Mutations in a minibinder against a gammaproteobacterial cytoplasmic protein

The binder covered a mostly helical surface of its target, a cytoplasmic protein from Gammaproteobacteria. This surface combined nonpolar patches of isoleucine, valine, alanine, methionine, phenylalanine and proline with many glutamates and a few arginines.

Target sequence: MTLQLSDLLPILSEHEGWQIETNEQTLVLRNEDNIEAYLAVAGEQILVEVLLFPQDQVKDVNALNDEILRTHMMFPLSTIGLNTIDGHSYYIAFGSLSSQSNAQSVVIEVATLFRNVEAFIELYQEHLAETV

The 92-residue minibinder met it mainly through its first two helices.

Starting sequence: NFFLSGDELEDFIQEELIERFKERFEIFSDIFVYELTPNKRKRMLRWLLRAAGNQIELLLEFLEELEEYAEEHPDVQEVVREFIAKARERLQ

Predicted complex (target, then binder):
Amino acid sequence: MTLQLSDLLPILSEHEGWQIETNEQTLVLRNEDNIEAYLAVAGEQILVEVLLFPQDQVKDVNALNDEILRTHMMFPLSTIGLNTIDGHSYYIAFGSLSSQSNAQSVVIEVATLFRNVEAFIELYQEHLAETV
Amino acid sequence: NFFLSGDELEDFIQEELIERFKERFEIFSDIFVYELTPNKRKRMLRWLLRAAGNQIELLLEFLEELEEYAEEHPDVQEVVREFIAKARERLQ
Repeated sequence: MTLQLSDLLPILSEHEGWQIETNEQTLVLRNEDNIEAYLAVAGEQILVEVLLFPQDQVKDVNALNDEILRTHMMFPLSTIGLNTIDGHSYYIAFGSLSSQSNAQSVVIEVATLFRNVEAFIELYQEHLAETV
Repeated sequence: NFFLSGDELEDFIQEELIERFKERFEIFSDIFVYELTPNKRKRMLRWLLRAAGNQIELLLEFLEELEEYAEEHPDVQEVVREFIAKARERLQ
């Protein structure tokens, strides 16, 4: 079975802590901590992602990138990459699944991503110019 | 009837996260010991406790597995046992 957004919406809506909006070809999920995840189905791939922070806030990009590559694998399912949005680079946490995945696997991916985002921000915040 | 919901879904998520973290530790324990600072291991503990939610017994079982690992690996024993001690303190 190949999952589409219409298959995922009712399943993801069962989670009481997530508010979900449909935005053309994406689902926008917001958890109780106001973290937003963007989920899209692109053919055979399901991608869910959360924007972490812009690269221009990073004091030493090479040091941060090296640390991310060495450490992000301790956290299950999610990974970290760079994406360009309106000409600016952002670190994003994301998970990618086959669209033939079990629907519960998608729920687990989203839940794990939300938890990992908290950890990634805390783990790497010392690299940001305006850390608190 | 085809979907988990409510407390049933939350329990499933918590159990899966614990299991997946155990798998990560088994594969990537060198990252845990050699790439993370003490402060970052403390933040990972906080993540683990939040991810586990109310699955305290499963988390305690994992901590016992970590103790066995530490006994078998003297070179990392101190770091692992410190993590276990902090985890047990937080679970009281």

All structures and binding effects described here came from computation rather than measurement. Each mutant was compared with the reference, the best design up to that point.

1. Ile13→Leu altered a residue in the binder's first helix that rested against target Ile108 and Ala111. Predicted affinity decreased sharply, and the starting design remained the reference. The mutant could not be placed reliably on the target. Since leucine is similarly large and nonpolar, the shape of isoleucine probably mattered.

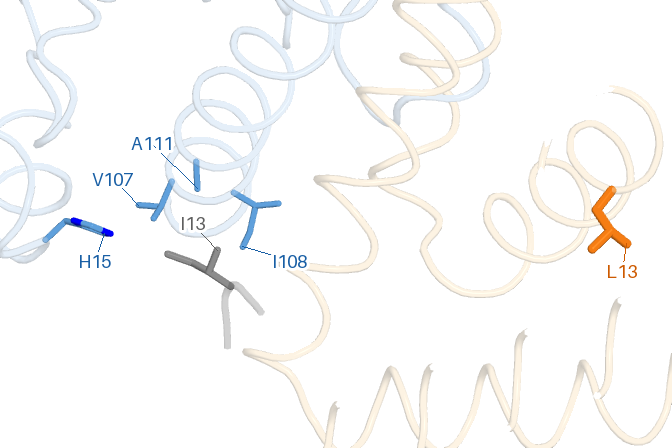
Ile13→Leu laid onto the reference pose, with the old side chain gray, the new one orange, and target His15, Val107, Ile108 and Ala111 blue. Here and below, any dashes link polar atoms that lie close in one sampled model; some don't hold up in repeat predictions, and the text doesn't count them.

2. Trp47→Gln replaced a second-helix side chain that touched target Phe75, Pro76, Arg115 and Ala119. The mutation was computed to be unfavorable and was dropped. No dependable bound arrangement emerged, perhaps because a smaller, polar amide could not cover the surface spanned by the indole ring.

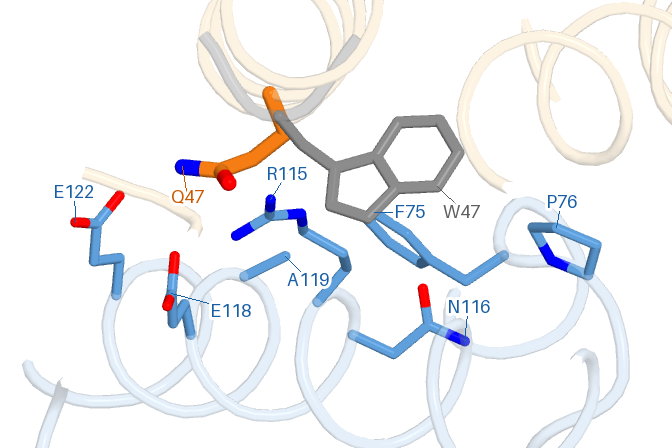
Trp47→Gln laid onto the reference pose, with target Phe75, Pro76, Arg115, Asn116, Glu118, Ala119 and Glu122.

3. Phe12→Gln exchanged a first-helix ring that lay against target Ile108. Predicted affinity was essentially unchanged, and the reference stood. Gln12 hydrogen-bonded to target Gln104, which may have offset the lost nonpolar contact.

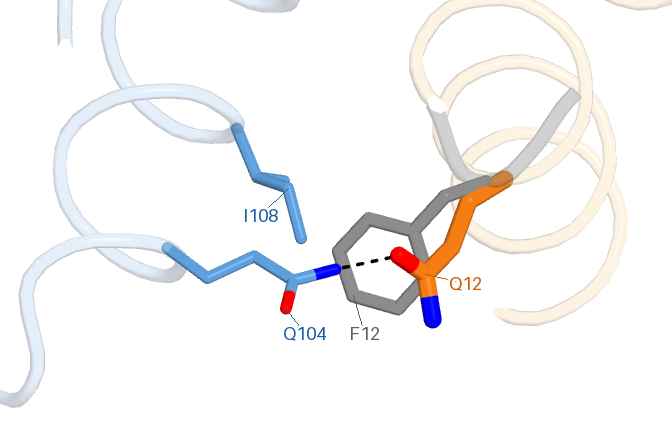
Phe12→Gln, with target Gln104 and Ile108.

4. Ser5→Asn changed a residue in the binder's N-terminal loop that only grazed target Glu14. It was computed to be neutral and was not kept. Asn5 made no lasting contact with the target, suggesting that the position contributed little.

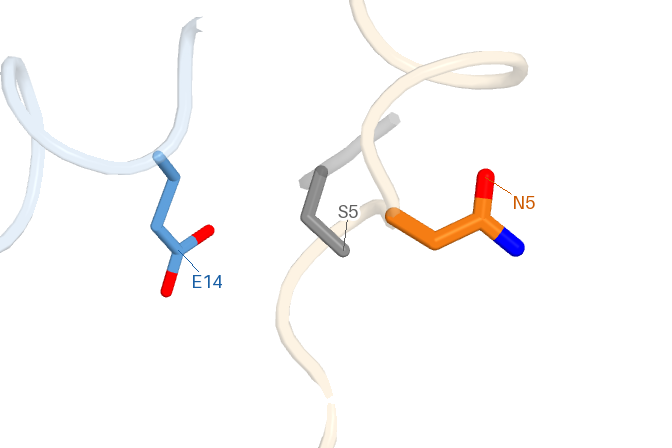
Ser5→Asn, with target Glu14.

5. Lys40→Arg involved a second-helix residue that formed salt bridges with target Glu67 and Glu126 and leaned on Leu123. Predicted affinity decreased, so lysine stayed. Arg40 kept those partners, but binder Phe21, Ile31 and Glu35 lost contact with target Met74, Thr71 and Arg70, respectively. Accommodating the bulkier charged group may have shifted the first helix.

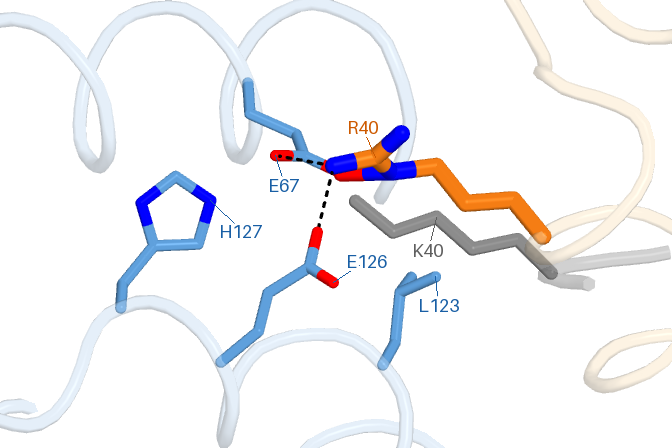
Lys40→Arg, with target Glu67, Leu123, Glu126 and His127.

6. Phe12→His put a smaller, more polar ring where phenylalanine met target Ile108. Predicted affinity stayed about level, leaving the reference in place. His12 only brushed Ile108, while binder Arg20 lost target Leu77 and binder Ile31 lost target Thr71. As with glutamine, a large nonpolar side chain seemed dispensable here.

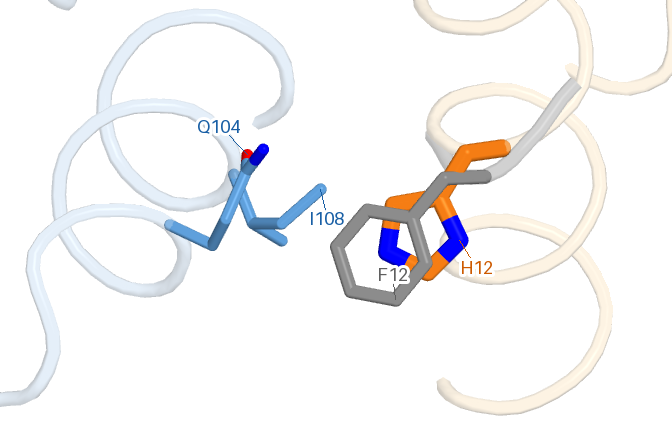
Phe12→His, with target Gln104 and Ile108.

7. Asn1→Ser changed the binder's first residue, which had no persistent contact with the target. The computed effect was negligible, and the reference was retained. Ser1 likewise found no partner, as might be expected at a loose chain end.

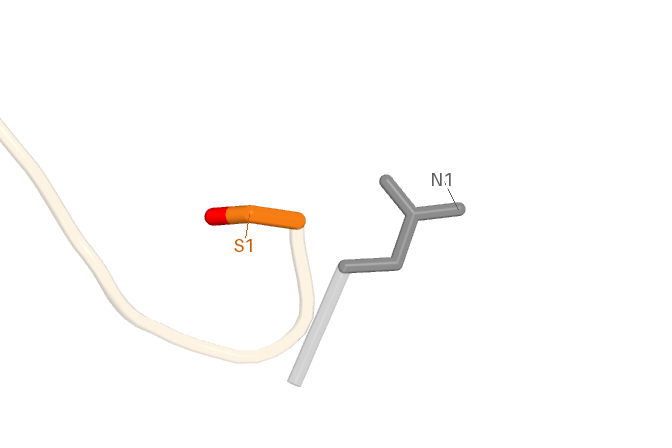
Asn1→Ser, with no target residue near enough to be drawn.

8. Ile31→Leu moved the branch point of a first-helix side chain that sat against target Thr71, Met73 and Met74. The mutation was computed to be unfavorable and was discarded. Leu31 touched target Arg70 and Met74 instead, while binder Ile13 lost target Ile108 and binder Glu35 lost target Arg70. Isoleucine's branching close to the backbone probably fitted this patch better.

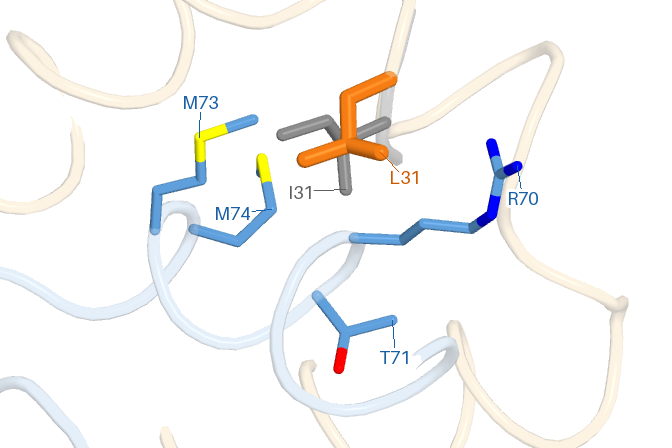
Ile31→Leu, with target Arg70, Thr71, Met73 and Met74.

9. Gly6→Pro replaced a residue at the start of the first helix that had no stable target contact. Predicted affinity increased, and this mutant became the reference. Pro6 lay against target Glu16, although binder Arg20 lost target Leu77 and binder Arg50 approached the like-charged target Arg115. Proline often suits the first turn of a helix, so it may have steadied the backbone as well as adding contact.

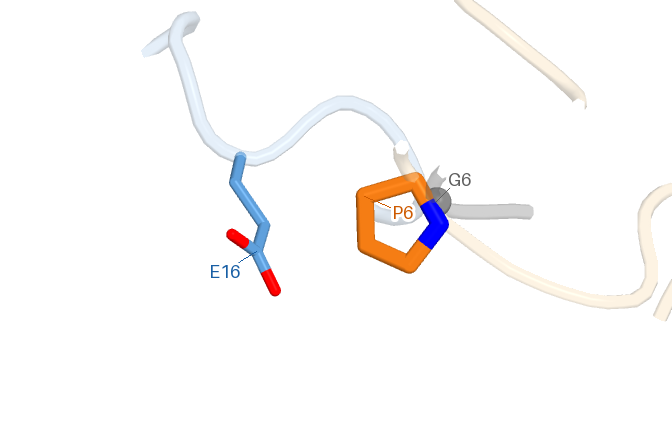
Gly6→Pro, with target Glu16.

10. Asn1→Ser and Leu17→Phe were made together. In the reference, Asn1 skimmed target Glu14, and Leu17 in the first helix touched target Thr112. The pair was computed to be strongly favorable, and both mutations were carried forward. Phe17 contacted target Thr112 and Arg115, whereas Ser1 only grazed target Gln104. Binder Glu10 gained a salt bridge to target Arg115, and binder Arg20 reached target Leu77 and Ile108, though some contacts were lost, including the bridge from binder Arg46 to target Glu122. Phe17 was the likelier cause, since Asn1→Ser alone had been neutral in the starting design and aromatic rings pair well with arginine.

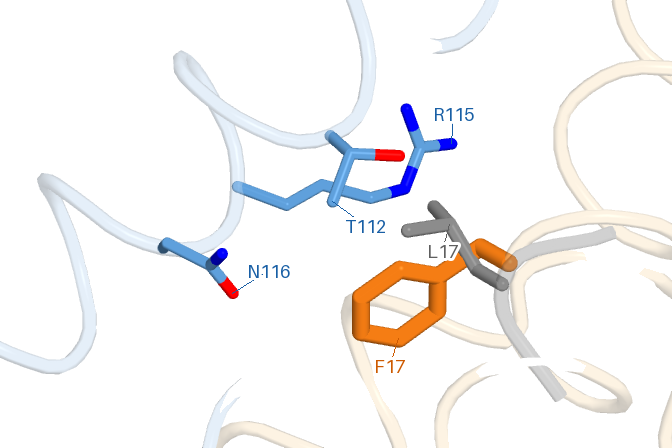
Leu17→Phe, with target Thr112, Arg115 and Asn116.

11. Phe2→Leu altered a loop residue in faint contact with target Glu14 and Ala103. Predicted affinity hardly moved, so phenylalanine stayed. Leu2 settled against target Ile11, Ala103 and Gln104 and made a backbone hydrogen bond to target Glu14. Losses elsewhere may have cancelled these gains, as binder Phe3, Phe17 and Phe21 parted from target Gln104, Thr112 and Phe75, respectively.

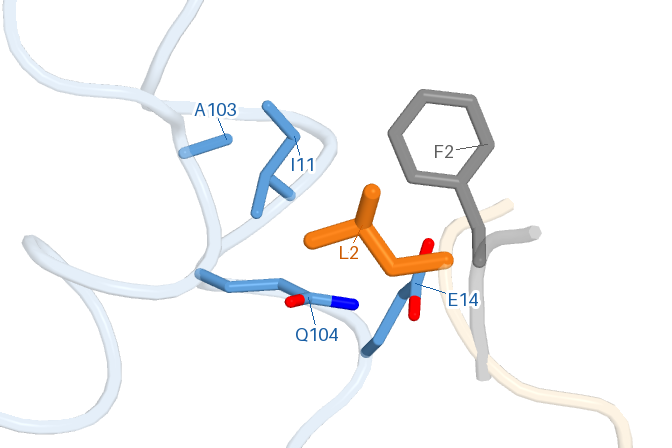
Phe2→Leu, with target Ile11, Glu14, Ala103 and Gln104.

12. Pro6→Val and Ile13→Glu were combined in the first helix, where Pro6 touched target Glu16 and Ile13 now touched target Val107 and Ala111. Predicted affinity decreased, and neither was kept. Val6 retained the Glu16 contact. Glu13 left Val107 but gained a hydrogen bond to target His15 and a salt bridge to target Arg115, while binder Glu10 lost its own bond to His15. A charge on a nonpolar patch, the loss of proline's rigidity, or both could have been responsible.

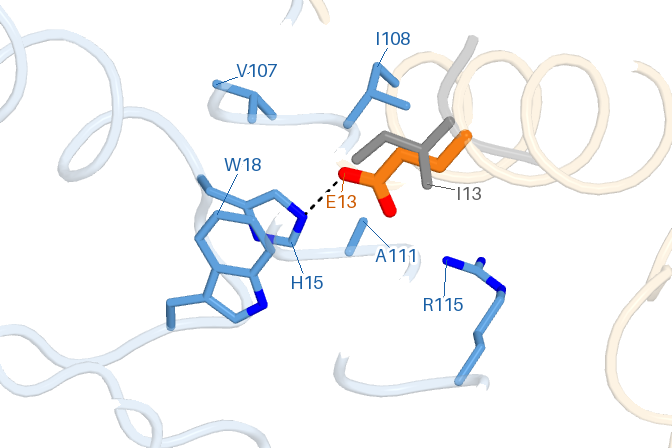
Ile13→Glu, with target His15, Trp18, Val107, Ile108, Ala111 and Arg115.

13. Glu16→Arg reversed the charge of a binder residue in the first helix that lay against target Ile108. It was computed to be strongly unfavorable and was rejected. Arg16 held no lasting target contact, and binder Leu9, Ile13 and Arg20 lost target Glu14, Val107 and Ile108, respectively. Repulsion from binder Arg20, a helical turn away, may have unsettled this stretch.

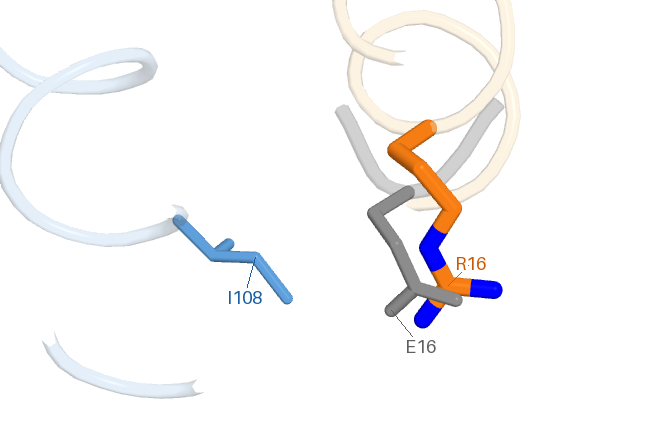
Binder Glu16→Arg, with target Ile108.

14. Phe21→Met placed a flexible side chain where a first-helix ring touched target Phe75 and Pro76. Predicted affinity increased greatly, making this mutant the reference. Met21 kept only the Pro76 contact. Farther away, binder Phe2 and Phe3 gained backbone hydrogen bonds to target Glu14, and Phe3 traded target Gln104 for Ile11. Binder Phe17 lost target Thr112, and binder Arg20 lost target Ile108. The local contacts did not explain the gain, though methionine may have let the whole binder seat better.

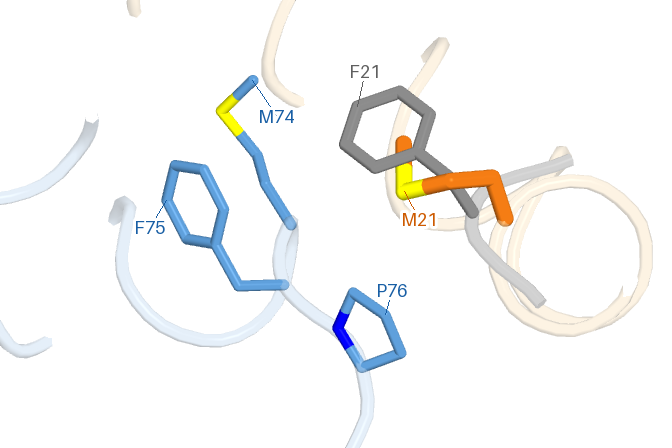
Phe21→Met, with target Met74, Phe75 and Pro76.

15. Gln14→Asp added a negative charge at a first-helix position that lightly touched target Arg115. It was computed to be unfavorable, and glutamine stayed. Asp14 formed a salt bridge with Arg115, but binder Glu10 lost its bridge to the same residue, and binder Phe2 and Phe3 lost contacts with target Glu14. The new bridge apparently competed with an existing one.

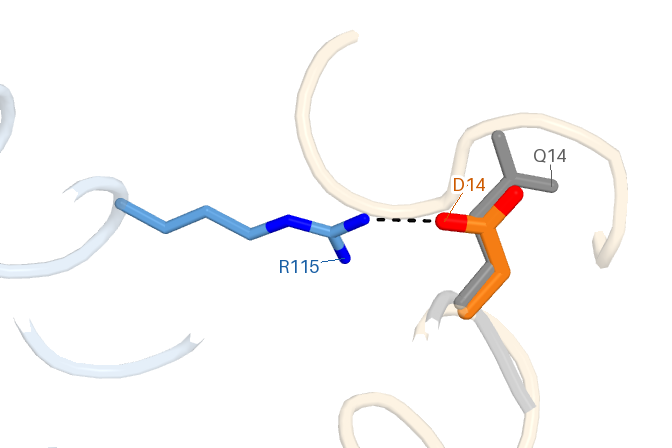
Gln14→Asp, with target Arg115.

16. Glu26→Pro changed a residue well inside the first helix that made no sustained target contact. Predicted affinity decreased steeply, and the reference stood. The mutant had no reliable placement on the target. Proline cannot donate a backbone hydrogen bond, so here it probably distorted the helix that carried much of the interface.

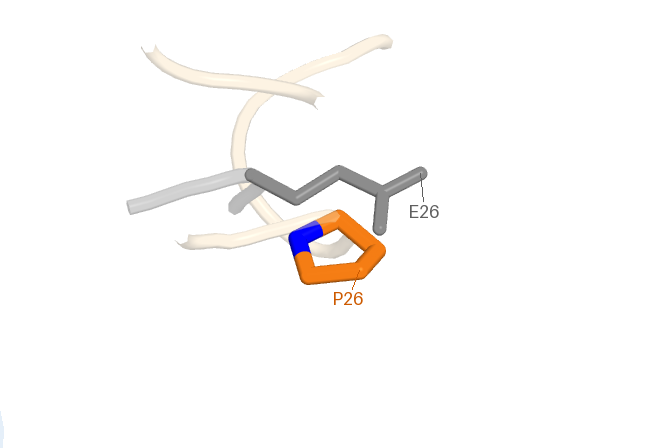
Glu26→Pro, with no target residue near enough to be drawn.

The best design was mutant 14, which carried Asn1→Ser, Gly6→Pro, Leu17→Phe and Phe21→Met. Its predicted affinity was far higher than that of the starting design, and its interface was modelled with confidence.

Final sequence: SFFLSPDELEDFIQEEFIERMKERFEIFSDIFVYELTPNKRKRMLRWLLRAAGNQIELLLEFLEELEEYAEEHPDVQEVVREFIAKARERLQ

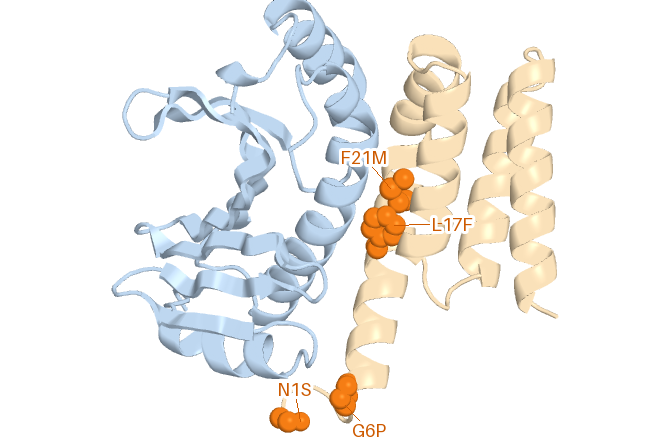
The whole final complex, with the target pale blue, the binder pale orange and side chains that differ from the start as orange spheres.

The predictions favored a binder whose first helix presented closely fitting nonpolar side chains: Ile13 against target Val107 and Ala111, Met21 against target Pro76, and Ile31 against target Thr71, Met73 and Met74. Around target Arg115 they favored the binder's aromatic Trp47 and probably Phe17, with Glu10 supplying the salt bridge. They also preferred the binder's Lys40 to arginine beside target Glu67 and Glu126, its Glu16 to arginine beside target Ile108, and its Pro6 to glycine at the start of the helix. Binder positions 1, 2, 5 and 12 tolerated the substitutions tried.

The predictions disfavored exchanging either of those isoleucines for leucine, replacing Trp47 with a smaller polar residue, adding a competing acid at binder position 14, and placing proline in mid-helix. A new salt bridge or hydrogen bond was not enough to increase predicted affinity, and had to be weighed against what the rest of the interface lost.